Designing a minibinder against a cytidine/deoxycytidylate deaminase-like protein

The target is a cytidine/deoxycytidylate deaminase-like protein from Gallaecimonas pentaromativorans.

Target sequence: MPVIVRHLTPNNALQPGYATAQVLAQETVLHFAAVRGTNVGIGPASCCAALAVQPTHQFPALPGQGFGVAFGNSQVAAGGLDQGPVGNHAERCALTAAGNNHLALTNPAVMFVELAPCNGCLNWLEGNGGGVANPYDFGPHGDTLNVWYAFDYPDVNQALQAFHLLPIDQQQAAVALW

Starting binder sequence: MALAFVEANPDGIYTLYAFIIRDPRTGRDRMVQVLYDAEGRYVVGFLMLAETGREILEKIRERHPDRVRIIFKKARQ

All structures here are models, and every effect on binding is predicted from them rather than measured.

What happens if we mutate the binder's valine 32 to serine? This valine, on the second strand, rests against His31 and Ala34 of a target helix. The modelled interface improves greatly, and this becomes the running best. Ser32 hydrogen bonds to target His31, including its backbone, so a small polar side chain probably suits this close approach better than a branched, oily one.

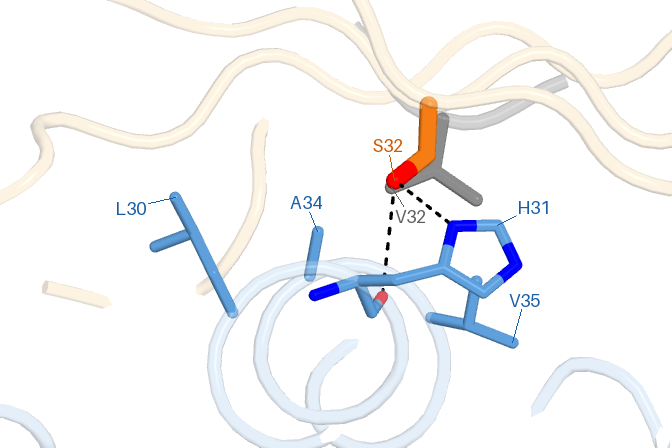
Valine 32 to serine near target His31 and Ala34, with the old side chain gray, the new one orange and target residues blue. These views use one predicted model apiece and draw its polar contacts as dashes; the description keeps to bonds found in a majority of the models.

How about aspartate 23 to arginine together with arginine 25 to tyrosine? Binder Asp23 ends the first strand, touching target Leu30 and hydrogen bonding to Gln172, while Arg25, in the following loop, meets target Gln26 and Gln172. The pair is predicted to impair binding severely and is dropped. The binder can no longer be placed reliably. A long, positive arginine may not fit the aspartate's space, but either mutation could be responsible.

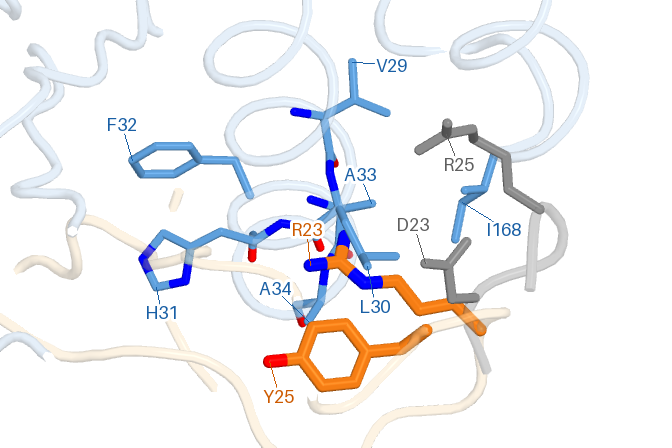
Aspartate 23 to arginine and arginine 25 to tyrosine, overlaid on the earlier pose near target Leu30 and Ile168.

Suppose we change aspartate 23 to tyrosine and leucine 47 to glutamate? Binder Asp23 bonds to target Gln172, and Leu47, on the third strand, lies against target Glu27, His31 and Phe71. This is computed to be highly unfavorable, so the running best stands. No dependable binding arrangement emerges. A negative charge beside target Glu27 could be costly, as could the ring at position 23.

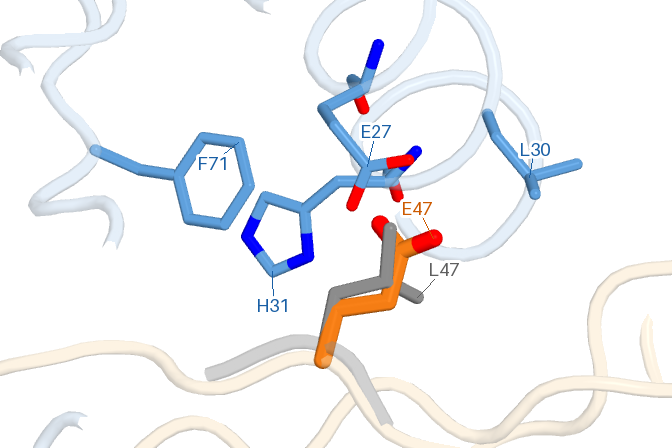
Leucine 47 to glutamate, overlaid on the earlier pose beside target Glu27, Leu30, His31 and Phe71.

What do lysine 73 to aspartate and alanine 75 to arginine do? Both sit in the binder's tail, where Lys73 grazes target Thr38 and Ala75 rests on target Ala34. They are expected to reduce affinity and are not kept. Neither new residue holds a lasting contact, which suggests that the tail lies less well against the target with these charges.

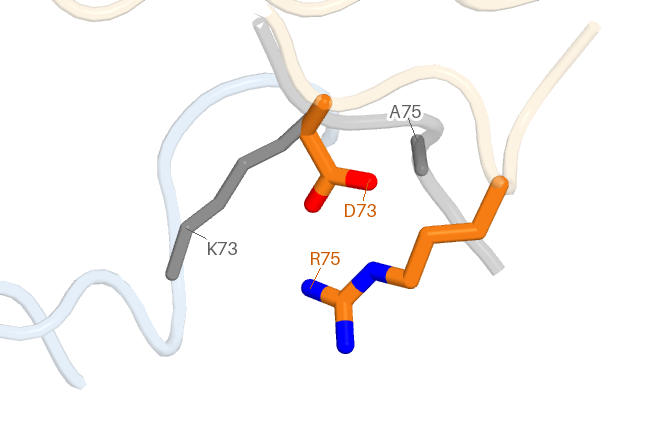
Lysine 73 to aspartate and alanine 75 to arginine, with the old binder overlaid on the new pose and no target residue near enough to draw.

What about serine 32 to isoleucine with phenylalanine 46 to isoleucine? Binder Ser32 hydrogen bonds to target His31, and Phe46, on the third strand, meets target Phe59. The modelled interface deteriorates sharply, and both are discarded. The binder's placement becomes uncertain. Isoleucine offers neither serine's hydroxyl nor phenylalanine's flat ring, and either loss might matter.

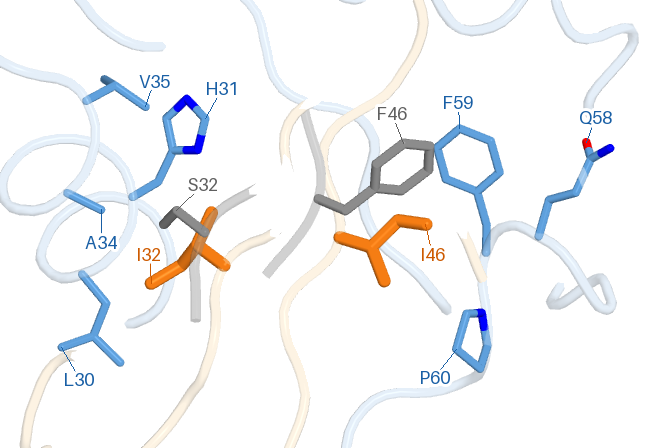
Serine 32 and phenylalanine 46 to isoleucine, with target His31, Ala34 and Phe59.

How does the binder respond to aspartate 23 to leucine and serine 32 to glutamine? The existing side chains hydrogen bond to target Gln172 and His31, respectively. Affinity is expected to fall steeply, and the running best is unchanged. The model finds no trustworthy fit. Leucine's side chain cannot hydrogen bond, and glutamine may be too long for serine's place, though the two effects cannot be separated.

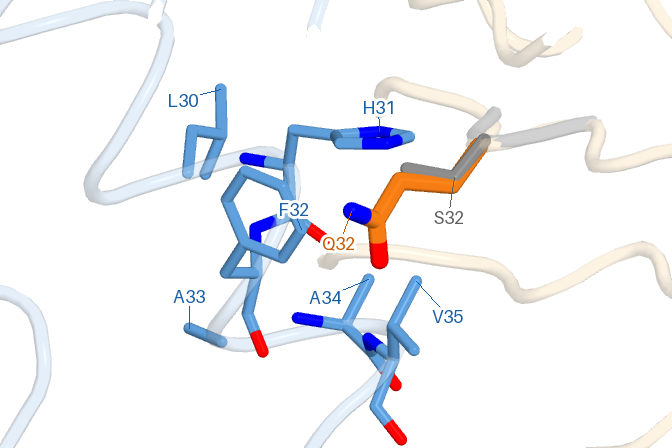
Serine 32 to glutamine, overlaid on the earlier pose near target Leu30, His31 and Ala34.

What follows from mutating arginine 25 to glutamate alone? This binder loop residue leans on target Gln26 and Gln172, and has a backbone hydrogen bond with the latter. The charge reversal is predicted to impair binding, so arginine stays. Glu25 only brushes the two glutamines, and binder Tyr17 loses target Val40. Arginine's reach probably matters, and its charge may better suit a surface carrying Glu27 and Asp169.

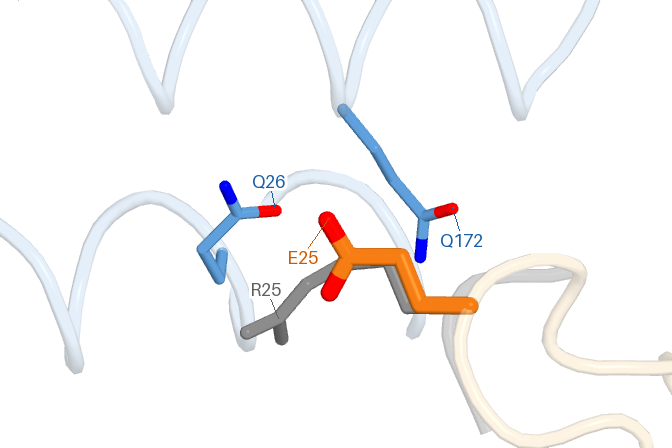
Arginine 25 to glutamate, with target Gln26 and Gln172.

And if we combine alanine 4 to tyrosine with arginine 25 to tyrosine? Ala4, in the binder's first helix, touches target Gln58, while Arg25 spans target Gln26 and Gln172. The combination is computed to be very unfavorable and is set aside. There is no reliable docking to inspect. Both designs containing Tyr25 fare badly, so a stiff ring may be a poor substitute for flexible arginine, but each carries a second mutation.

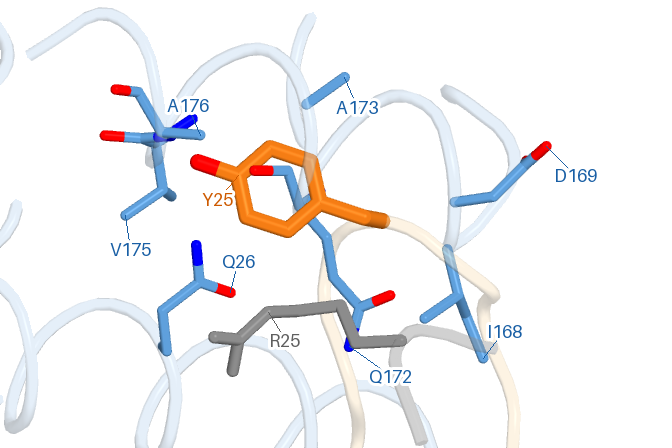
Arginine 25 to tyrosine, overlaid on the earlier pose near target Gln26, Asp169 and Gln172.

What comes of phenylalanine 5 to methionine and alanine 8 to glutamate? In the binder's first helix, Phe5 rests on target Asn101 and Ala8 skims target Gln58. Together they are predicted to improve binding, and both join the running best. Met5 settles against target Asn100, while Glu8 touches and hydrogen bonds to target His102. Flexible methionine and a longer polar side chain plausibly suit this polar patch, although their shares of the gain are unknown.

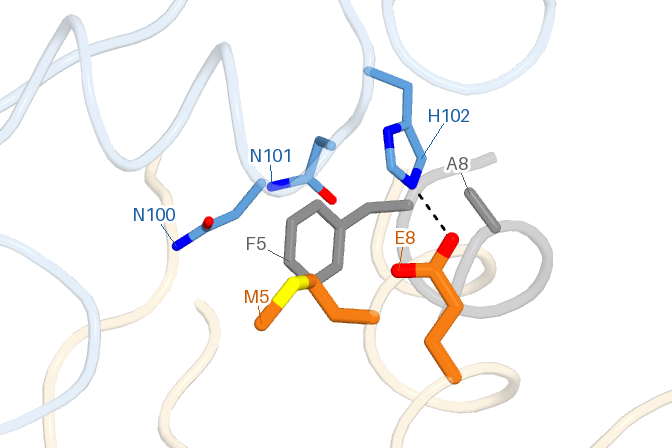
Phenylalanine 5 to methionine and alanine 8 to glutamate near target Asn100, Asn101 and His102, with the old binder overlaid on the new pose.

Where do tyrosine 17 to glutamate and proline 24 to isoleucine take us? Binder Tyr17, on the first strand, covers target Val40, and Pro24, in a loop, meets target Ile168 and Asp169. The modelled interface deteriorates badly, so neither is retained. The binder shifts: Glu17 merely grazes target Thr38, Ile24 lies against target Asp169 and Gln172, and Met5 leaves target Asn100. Uncovering the hydrophobic valine or loosening the proline's turn could each explain the result.

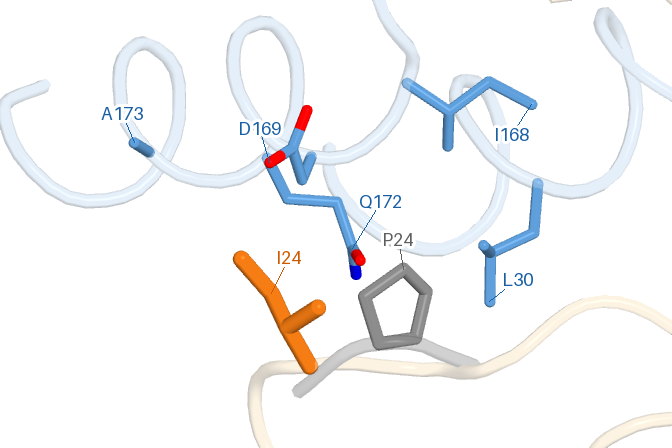
Proline 24 to isoleucine, with target Ile168, Asp169 and Gln172.

What should we expect from tyrosine 36 to histidine plus leucine 47 to threonine? Binder Tyr36, on the second strand, hydrogen bonds to the backbone of target Val40, and Leu47 touches target Glu27, Leu30 and Phe71. The pair is expected to enhance affinity and is carried forward. His36 keeps the bond and also nestles against Val40, while Thr47 retains only Phe71. Binder Arg41 and Tyr42 gain target Pro85 and Gln75, respectively. Smaller side chains may let the sheet seat better, but neither mutation is tested alone.

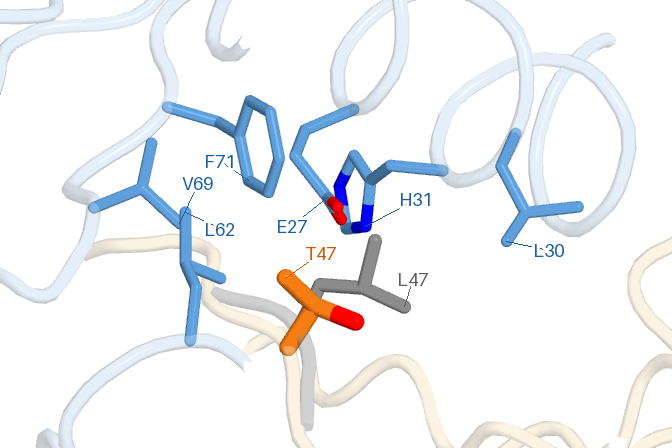
Leucine 47 to threonine, with target Glu27, Leu30 and Phe71.

What is the effect of arginine 41 to methionine? This binder loop residue lies along target Gly84 and Pro85. The mutation is computed to be unfavorable, and we keep arginine. Met41 finds no stable partner, His36 loses its bond to target Val40, and Tyr42 loses target Gln75 and Val86. Arginine's long, polar-tipped side chain seems to help hold this whole corner in place.

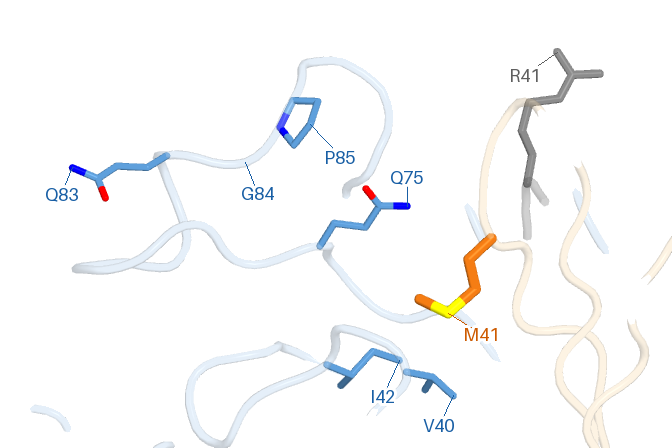
Arginine 41 to methionine, with target Gln83, Gly84 and Pro85.

Does it matter if glutamine 33 becomes methionine? On the binder's second strand, Gln33 makes only glancing contact with target His31. Predicted binding is essentially unchanged, and the running best keeps glutamine. Met33 is just as marginal, probably because neighboring side chains on a strand point opposite ways and Ser32 is the one facing the target.

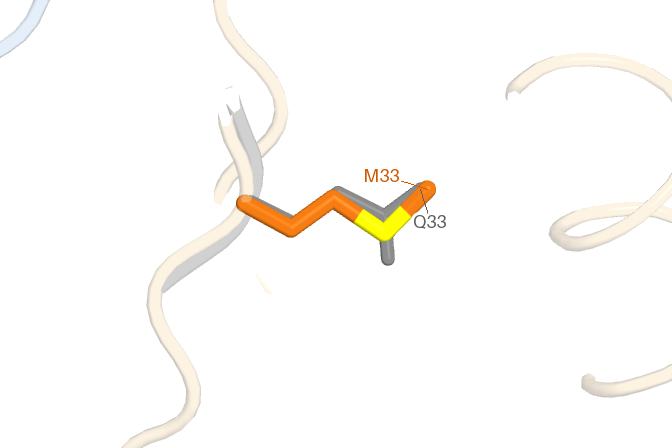
Glutamine 33 to methionine, with no target residue near enough to draw.

How about methionine 1 to asparagine? The binder's first residue now only skims target Gln58. The modelled interface is about as good as before, and the mutation is not adopted. Asn1 hydrogen bonds to target His57, while binder Tyr42 loses target Gln75. A bond at an exposed, mobile chain end may be worth little, since water competes for it.

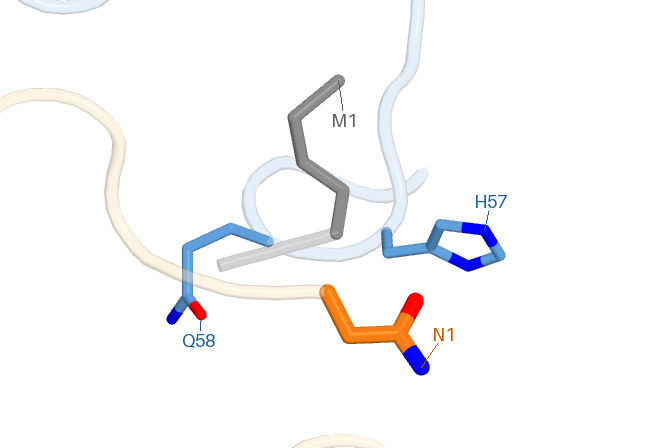
Methionine 1 to asparagine, with target His57 and Gln58.

What happens on changing glycine 45 to tryptophan? Gly45, on the binder's third strand, forms a backbone hydrogen bond with the backbone of Phe71 on a target strand. This is predicted to impair binding greatly, so glycine remains. Trp45 preserves the bond and presses against target His31 and Phe71, but binder Ser32 loses its snug contact with His31, and Arg41 leaves target Pro85. The large ring likely crowds a place where the proteins must lie close.

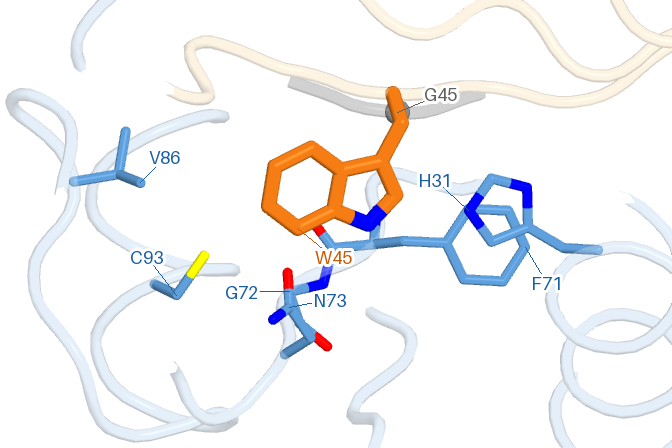
Glycine 45 to tryptophan, with target His31, Phe71 and Asn73.

What about isoleucine 21 to leucine with glycine 45 to glutamate? Binder Ile21, on the first strand, sits against target Leu30, Ala33 and Ala34, while Gly45 pairs with the backbone of target Phe71. A large drop in affinity is expected, and both are rejected. Leu21 trades target Ala33 for Ile168. Glu45 hydrogen bonds to target His31 and Asn73, but the backbone pairing disappears and binder Arg41 loses target Gly84 and Pro85. As with tryptophan, crowding at position 45 is a likely cause, though leucine may contribute.

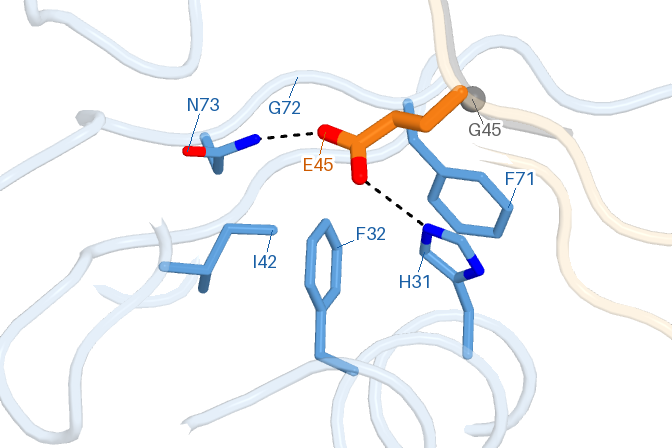
Glycine 45 to glutamate, with target His31, Phe32, Phe71 and Asn73.

What does aspartate 23 to asparagine do? Binder Asp23 still touches target Leu30 and hydrogen bonds to Gln172. The mutation is computed to be roughly neutral, and aspartate stays. Asn23 keeps both interactions, suggesting that compact size and hydrogen bonding matter more here than charge. That fits the poor results with arginine, tyrosine and leucine, though each came with another mutation.

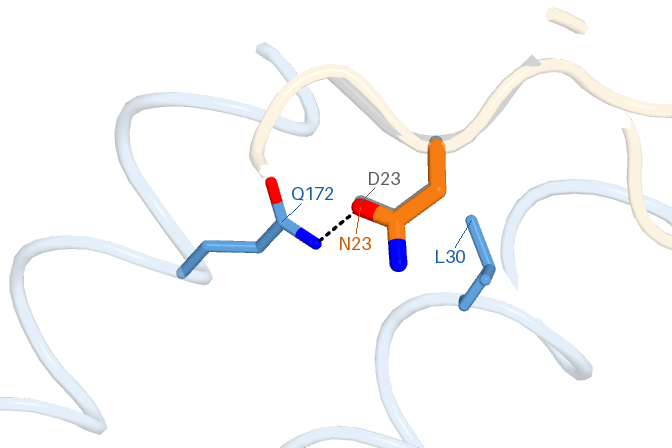
Aspartate 23 to asparagine, with target Leu30 and Gln172.

The best design overall carries valine 32 to serine, phenylalanine 5 to methionine, alanine 8 to glutamate, tyrosine 36 to histidine and leucine 47 to threonine. It is predicted to bind far better than the starting design, with a confidently modelled interface.

Final binder sequence: MALAMVEENPDGIYTLYAFIIRDPRTGRDRMSQVLHDAEGRYVVGFTMLAETGREILEKIRERHPDRVRIIFKKARQ

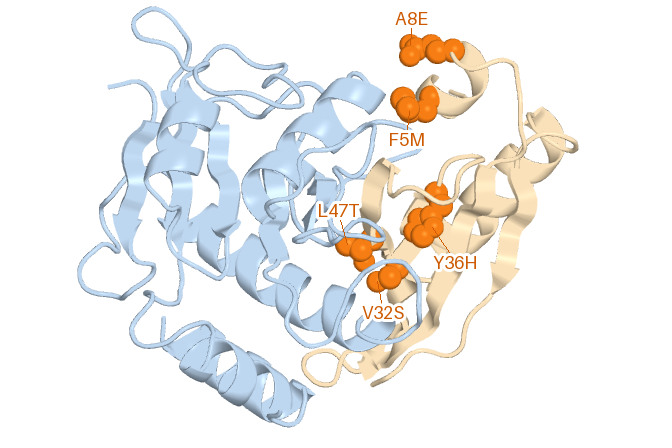
The whole final complex, with the target pale blue, the binder pale orange and the mutated side chains as orange spheres.

So what does this target want from a binder? The predictions favor a sheet that lies close against it, with small residues at the center: serine at binder position 32 to hydrogen bond with target His31, and glycine at 45 to pair with the backbone of target Phe71. Around these, binder Tyr17, Phe19, Ile21 and Phe46 cover hydrophobic target residues, including Val40, Ala34, Leu30 and Phe59, though none of the four is tested alone.

Toward the edges, the models favor a compact hydrogen-bonding residue at binder position 23 for target Gln172, arginine at 25 for target Gln26 and Gln172, and arginine at 41 along target Gly84 and Pro85. Binder Met5 with Glu8 is favored as a pair near target Asn100 and His102, as is His36 with Thr47, facing target Val40 and Phe71. Binder positions 1 and 33 appear tolerant.

The predictions argue against bulk at binder position 45 and against giving up either of those arginines. Less firmly, they disfavor larger side chains at 23 and 32, glutamate at 17 or 47, and the new charges at 73 and 75. Added contacts offer little predicted benefit when they disturb the close fit of the sheet.